User: The target is a TetR/AcrR family transcriptional regulator from Lactobacillaceae.

Target sequence: MYPYFADKEELKIAVINDFLDSLTEQIKEELQGISGEEALRIYGRKLHELLLIQPRLTRLAFGRIDYSQKEEARNHFKDLVELLENLIEPFTKNDVDVINRARLYRAVIFGYAQNELWGLFKLALVPAQTSFEFTLEEAITTITA

Starting binder: MSRRSGASGTQFSRVLRLLKILRASGLNDVVEEIVEEIDGSDDPDMIEQVLRLAQRVMRSVSDEVREELRRIVRGMRRELRRSS

The two are predicted to dock like this:
């Protein structure tokens, strides 16, 4: 029935939804049977990798869309976030705490990836990947405290 | 098909299916080029650019993937002929 998109904006949203689902599914596949801090590490490393190897999809999904206006895309993004929230929940004291820690962890991963995609870490004294690993470990320490 | 965006709507579904196949085949560079065409605001006809990109990879994919791409490409070309 819906092979039909009314305009190019609807196609963009469908492409974004497919990308978000792909992120969630690939991360889930690596998380099978794993929990705790190691699960958080896998989530962060895999998400970072997937964002960097698909820079145009990443910019499309996270640089140009207003999710407050696109409920279906927001629901697909929510699946990715809920996966993270489930991993964080055992370290937390309530739902607000889960939300805050998940927002911190996401901000670290997406913010770091965004700086990389802007080319801000090229020709630096420390390789970007080395500083990513440092940053990720500090974030895990914070959100599991 | 001849609605304001009817022909485009069917073509956009083909673009999405093509992207899924190319991603599953590990052709992320081509997927990224197609996404650039989708995201462009003032670019030439997106469908013709997508067709060129799909044709470029036909010889480098498996026979199974090639046949699926050919079906999609033929549909896209057929739709363009009806629109012109």
């Amino acid at each position: 029935m819906y092979p039909y998109f009314a305009d190019k904006e609807e196609l963009k949203i469908a492409v974004i939804n497919d990308f978000l689902d792909s992120l969630t599914e690939q991360i889930k596949e690596e998380l099978q049977g794993i929990s705790g801090e190691e699960a958080l590490r896998i989530y962060g490393r895999k998400l970072h990798e997937l964002l960097l190897i698909q820079p145009r999809l990443t910019r499309l999904a996270f640089g140009r869309i207003d999710y407050s206006q696109k409920e279906e895309a927001r629901n697909h993004f929510k699946d990715l976030v809920e996966l993270l929230e489930n991993l964080i929940e055992p370290f937390t004291k309530n739902d607000v705490d889960v939300i805050n820690r998940a927002r911190l962890y996401r901000a670290v991963i997406f913010g770091y990836a965004q700086n990389e995609l802007w080319g801000l870490f090229k020709l630096a004294l420390v390789p970007a990947q080395t500083s990513f690993e440092f940053t990720l470990e500090e974030a895990i320490t914070t959100i599991t405290a | 098909m001849s609605r304001r965006s009817g022909a485009s709507g069917t073509q956009f579904s083909r673009v999405l299916r093509l992207l899924k196949i190319l991603r599953a085949s590990g052709l992320n560079d081509v997927v990224e080029e197609i996404v650039e065409e989708i995201d462009g605001s003032d670019d030439p006809d997106m469908i013709e650019q997508v067709l060129r990109l799909a044709q470029r990879v036909m010889r480098s994919v498996s026979d199974e993937v090639r046949e699926e791409l050919r079906r999609i490409v033929r549909g896209m070309r057929r739709e363009l002929r009806r629109s012109s």

Advisor: All structures and outcomes here are computed predictions, untested by experiment.

User: Round 1 makes V15->A, K20->F, E36->M and D39->Q in the binder. What happens?

Advisor: Binder V15 and K20 touch target L11 and D18; E36 pairs with target R56, and D39 with target K12 and R64. The modelled interface deteriorates sharply. No reliable pose emerges, possibly because two acids facing positive residues disappear together.

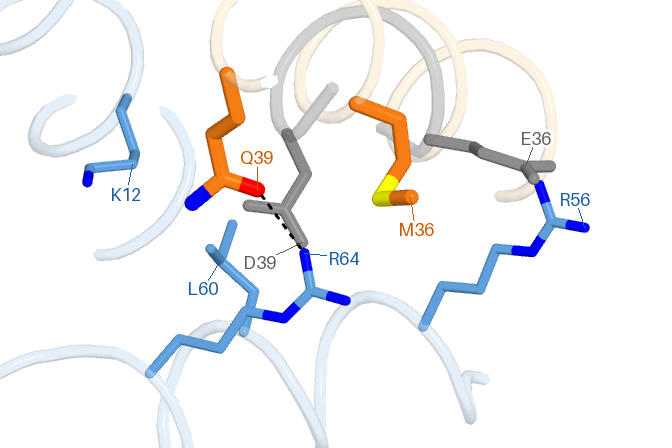
D39->Q and E36->M (old side chains gray, new orange) near target K12, R56 and R64 (blue). The close-ups each come from a single predicted structure, whose polar contacts are dashed; only those that persist from model to model count as bonds in the text.

User: And S5->Y, R23->Y, V31->L and E32->L?

Advisor: S5 hydrogen-bonds to target Y4, R23 pairs with target D18, V31 grazes target L57, and E32 hydrogen-bonds to the target backbone at R56 and L57. The modelled interface deteriorates greatly. The binder sits differently, with Y23, L31 and L32 against target V15 and Y5 disengaged. Leucine's side chain cannot hydrogen-bond, which may remove an anchor.

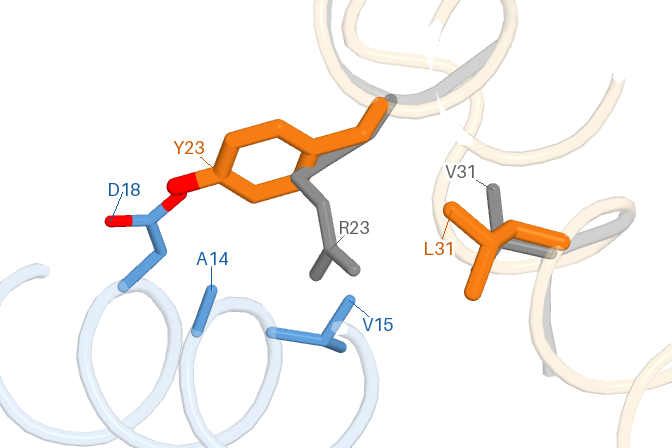
R23->Y and V31->L near target A14, V15 and D18, with the old binder overlaid on the new pose.

User: What about G9->P, E32->R and G40->S?

Advisor: G9 skims target P3 to F5, E32 holds the target backbone, and G40's backbone bonds to target K8. Here the modelled interface deteriorates. S40 keeps its bond, but P9 has no steady partner and R32 merely touches target R56, where like charges probably repel.

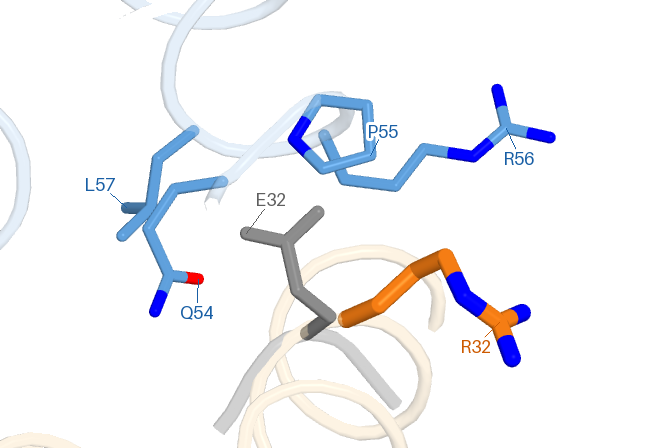
E32->R beside target Q54 to L57.

User: How do E32->H and D39->E fare?

Advisor: E32 bonds to target R56 and L57, and D39 to target K12 and R64. A large deterioration of the modelled interface follows. H32 only touches target R56, and E39 target L60. Glutamate keeps the charge yet loses both salt bridges, suggesting that length matters too.

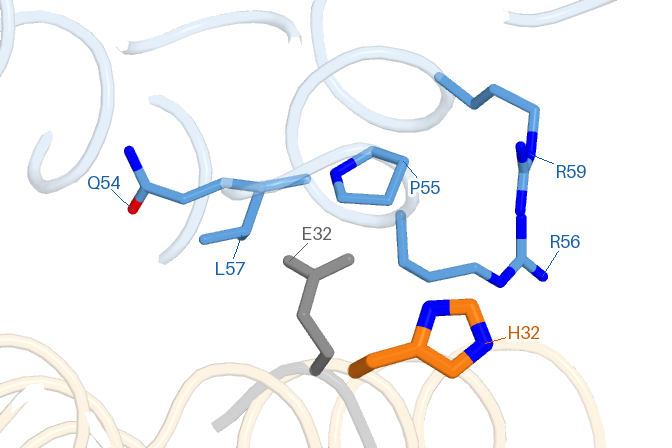
E32->H beside target Q54, R56 and L57.

User: R23->P with E32->Y?

Advisor: R23 pairs with target D18, while E32 grips the target backbone. The modelled interface deteriorates severely, leaving no dependable pose. Proline may disrupt the first helix, and tyrosine may fit poorly in the acid's place.

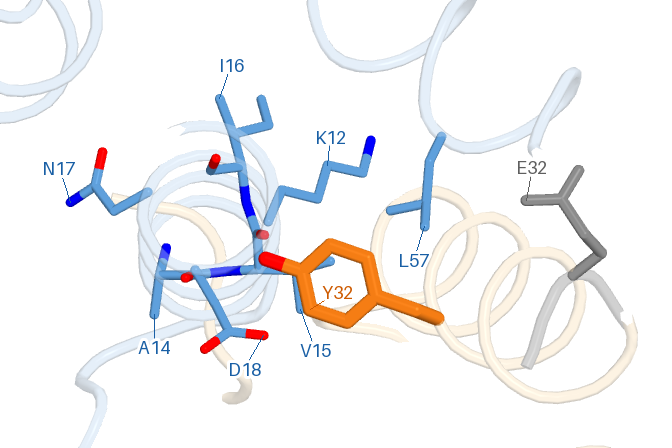
E32->Y overlaid on the earlier pose, with target V15, D18 and L57.

User: What do G9->Y, E32->S and E36->R do?

Advisor: G9 lies near target Y4, and both acids contact target R56. The modelled interface deteriorates. Y9 rests against target Y4, but S32 loses the backbone bonds and R36 brings positive charge beside target R56, both plausible costs.

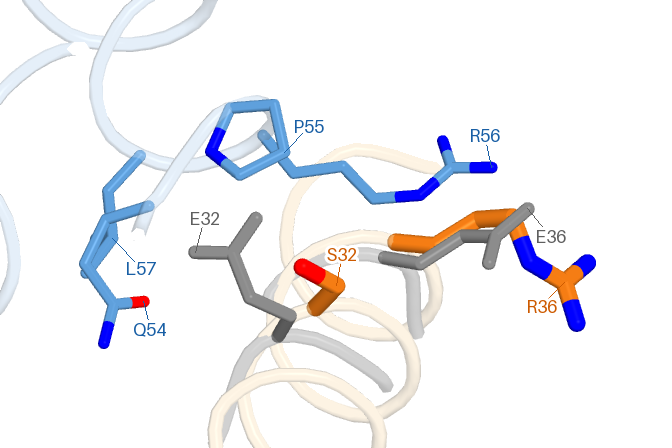
E32->S and E36->R near target R56 and L57.

User: Next, E32->R, E36->R, D39->R and G40->K?

Advisor: These second-helix positions face target R56, R64, K12 and K8. The modelled interface deteriorates drastically. No convincing placement remains, probably because four positive side chains confront a positive surface.

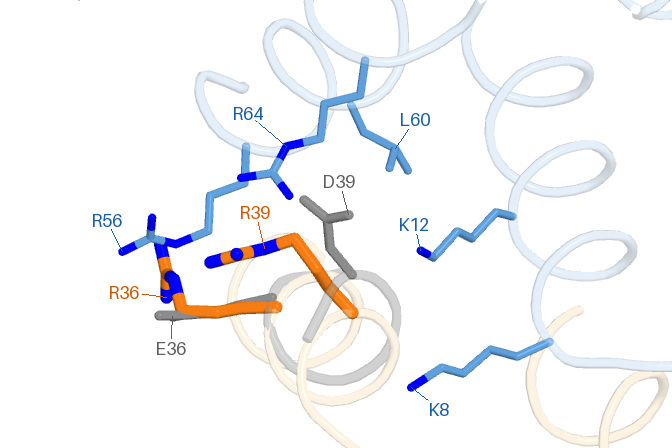
D39->R and E36->R overlaid on the earlier pose, near target K12, R56 and R64.

User: And L16->Y, E32->W and D39->N?

Advisor: L16, in the first helix, lies against target F5, A14 and V15; E32 holds the target backbone, and D39 target K12 and R64. The modelled interface deteriorates, so the start remains the running best. Y16 adds a hydrogen bond to target D18, but losing both acids' bonds likely outweighs it.

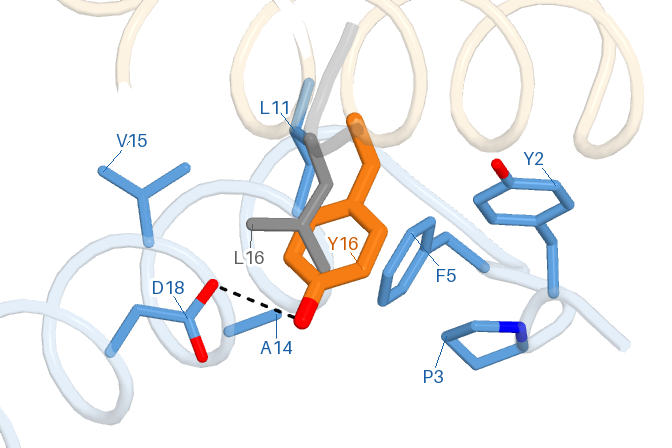
L16->Y among target F5, L11, A14 and D18.

User: What about L16->Y with E32->D?

Advisor: Again L16 touches target F5, A14 and V15, and E32 the target backbone. The modelled interface improves, making this the running best. Y16 spreads across target Y2, P3, F5, L11 and A14 and bonds to D18. Binder D32 keeps the backbone bonds and adds a salt bridge to target R56. Either substitution could supply the gain.

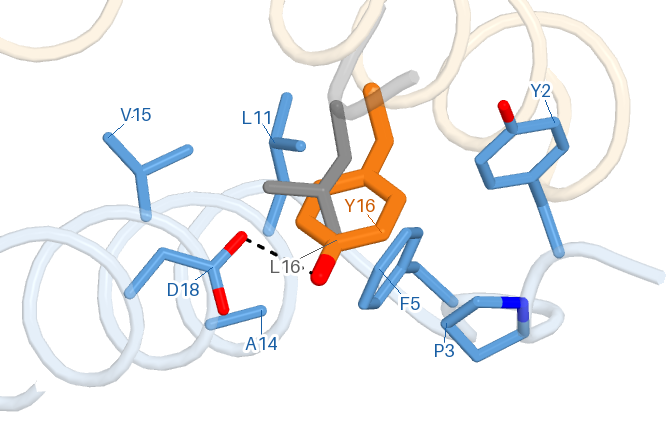
L16->Y with target Y2, P3, F5 and D18.

User: From there, D32->M and D39->M?

Advisor: The aspartates pair with target R56, K12 and R64. Without them, the modelled interface deteriorates. M32 touches target Q54, and M39 target K12, V15, R56 and L60, but nonpolar contact apparently cannot replace the polar bonds.

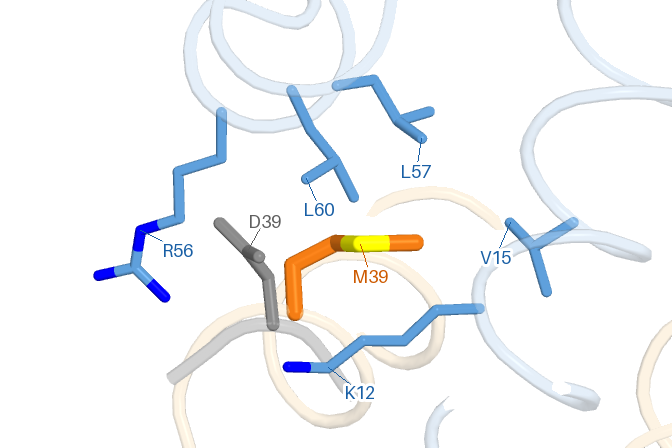
D39->M near target K12, V15 and L60, with the old binder overlaid on the new pose.

User: How about F12->V, Y16->R and R23->S?

Advisor: Both rings cover target F5 and L11, while R23 now just brushes the target around S22. The modelled interface deteriorates substantially. R16 pairs with target D18 and S23 bonds to target Q54, but the pose shifts and neither V12 nor R16 reaches target F5. Lost aromatic packing may be responsible.

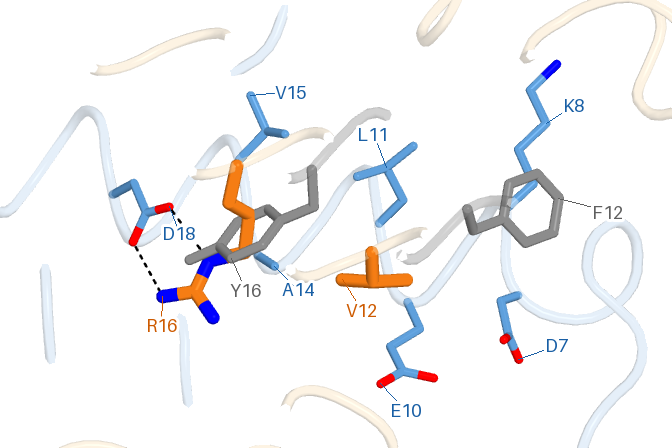
Y16->R and F12->V near target E10, L11 and D18.

User: Y16->H, N28->W and E36->W?

Advisor: The old residues bond to target D18, Q54 and R56, respectively. The modelled interface is essentially unchanged, and the running best stays. H16 keeps its hydrogen bond, W28 reaches target L50 and I53, and W36 leans on target R56. Added packing may offset the lost salt bridge.

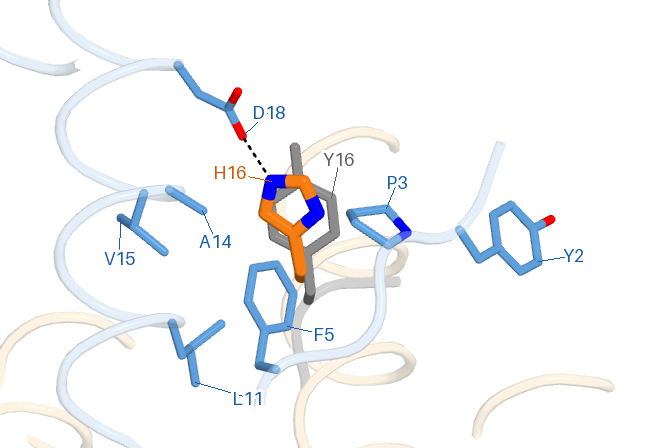
Y16->H among target F5, L11 and D18.

User: And R17->Y with S41->N?

Advisor: R17 touches target Y2, and loop residue S41 bonds through its backbone to target K8. The modelled interface holds level, so neither is kept. Both contacts survive, apparently without needing the original side chains.

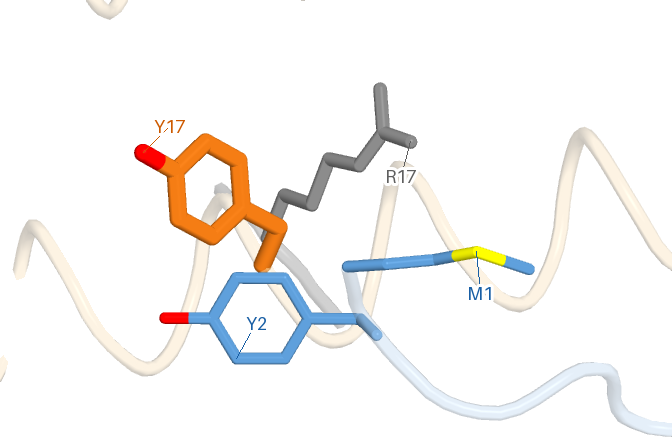
R17->Y beside target M1 and Y2.

User: What follows F12->K, Y16->F, E33->Q and I38->T?

Advisor: F12, Y16 and I38 all contact target L11; E33 grazes target R56. The modelled interface deteriorates steeply, with no trustworthy pose. Polar replacements at 12 and 38 probably spoil the hydrophobic cover over target L11.

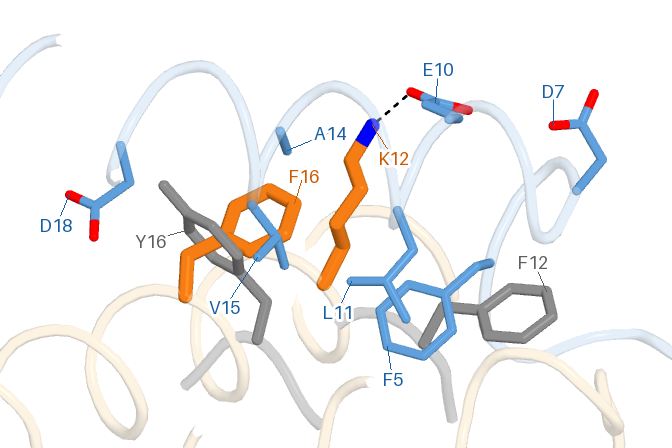
Y16->F and F12->K near target F5, L11 and D18.

User: What about S13->G, V35->A, I38->V and G40->N?

Advisor: S13 bonds to target P3's backbone, V35 touches target L57, I38 meets target K8, L11 and K12, and G40 now lacks a steady partner. The modelled interface improves, and all four enter the running best. A35 and V38 keep most of those contacts, while G13 and N40 make little or none. Binder G9 gains a backbone bond to target F5, though Y16 loses target D18. Smaller side chains may let the helices settle closer.

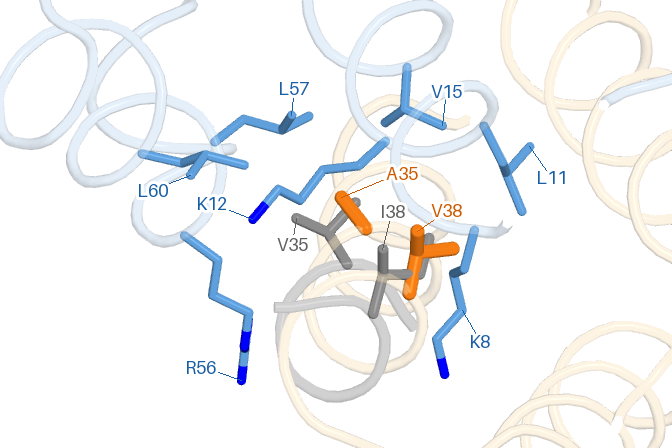
I38->V and V35->A near target L11, K12 and L57.

User: Then G13->N, D39->Q, M46->S and R71->A?

Advisor: G13 and R71 skim target Y2, D39 pairs with target K12 and R64, and M46 covers target K8 and L11. The modelled interface deteriorates. N13 bonds to the target backbone, but Q39 loses both salt bridges and S46 disengages, which likely costs more.

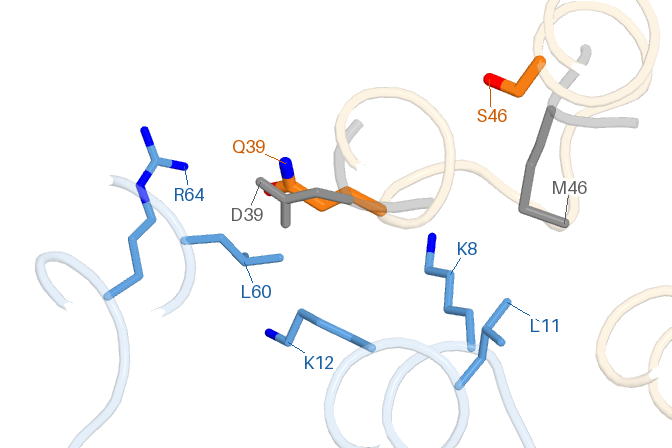
D39->Q and M46->S near target K8, K12 and R64.

User: How do R17->A, N28->T and E36->D fare?

Advisor: R17 touches target Y2, N28 target Q26 and Q54, and E36 target R56, now without a salt bridge. This round improves the modelled interface and becomes the running best. A17 retains its contact, T28 meets target I53 and Q54, and D36 restores the salt bridge. The shorter acid may align better, though its effect is not isolated.

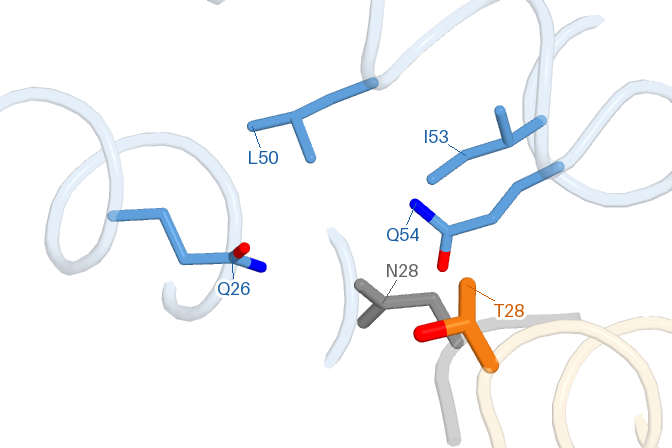
N28->T near target Q26, I53 and Q54.

User: And V15->K, R23->E and D36->N?

Advisor: Binder V15 touches target L11, R23 bonds to target D18, S22 and Q54, and D36 pairs with target R56. The modelled interface deteriorates heavily, with no credible pose. Burying lysine, setting acid against acid and removing a salt bridge could each contribute.

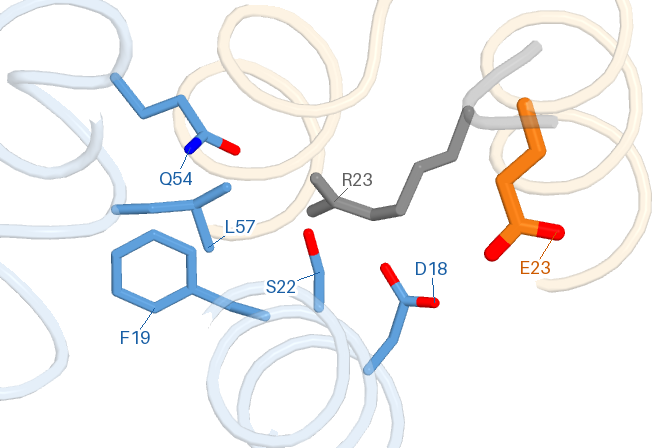
R23->E overlaid on the earlier pose, near target D18, S22 and Q54.

User: What about D32->E, V38->L and D43->L?

Advisor: D32 pairs with target R56, V38 touches target L11 and K12, and D43 pairs with target K8. The modelled interface deteriorates. E32 keeps the backbone bonds and L38 reaches target V15, but the salt bridges from 32 and 43 vanish, a likely cause.

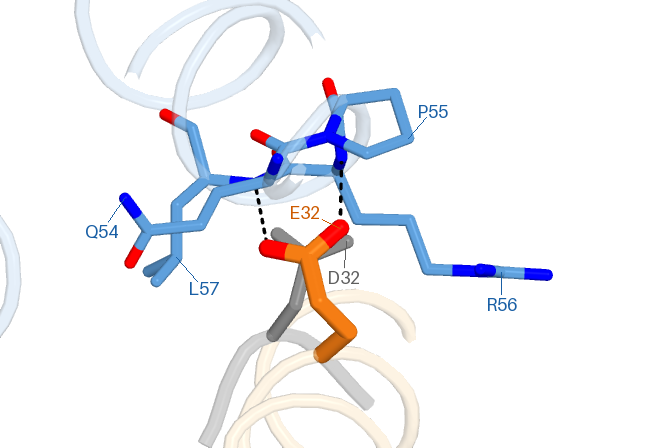
D32->E beside target Q54 to L57.

User: Which design is best overall?

Advisor: The one carrying S13->G, L16->Y, R17->A, N28->T, E32->D, V35->A, E36->D, I38->V and G40->N. Its interface is confidently predicted and far better than the start's.

Final binder: MSRRSGASGTQFGRVYALLKILRASGLTDVVDEIADEVDNSDDPDMIEQVLRLAQRVMRSVSDEVREELRRIVRGMRRELRRSS

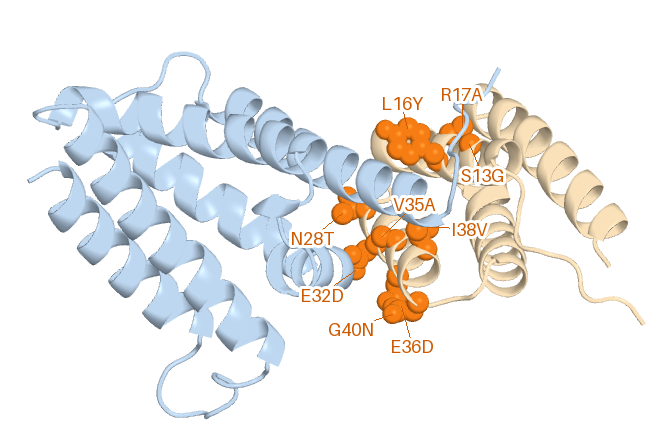
The final complex, target pale blue and binder pale orange, with changed side chains as orange spheres.

User: What does this target want from a binder?

Advisor: Substitutions always come in groups here, so single-position preferences are inferred. The predictions favor aspartates at binder 32 and 36 facing target R56, at 39 facing target K12 and R64, and at 43 facing target K8. They favor rings at binder 12 and 16 over target F5 and L11, supported by nonpolar residues at binder 15, 38 and 46. Positive side chains at binder 20 and 23 complement target D18, and compact residues appear to suit binder 13, 35 and 38.

Binder 17, 28 and 41 seem flexible, and 36 tolerates tryptophan in one combination. The predictions disfavor positive charge along the second helix's acidic face, neutral or longer replacements for binder D32 and D39, loss of binder R23, and charged residues in the hydrophobic cluster around target L11.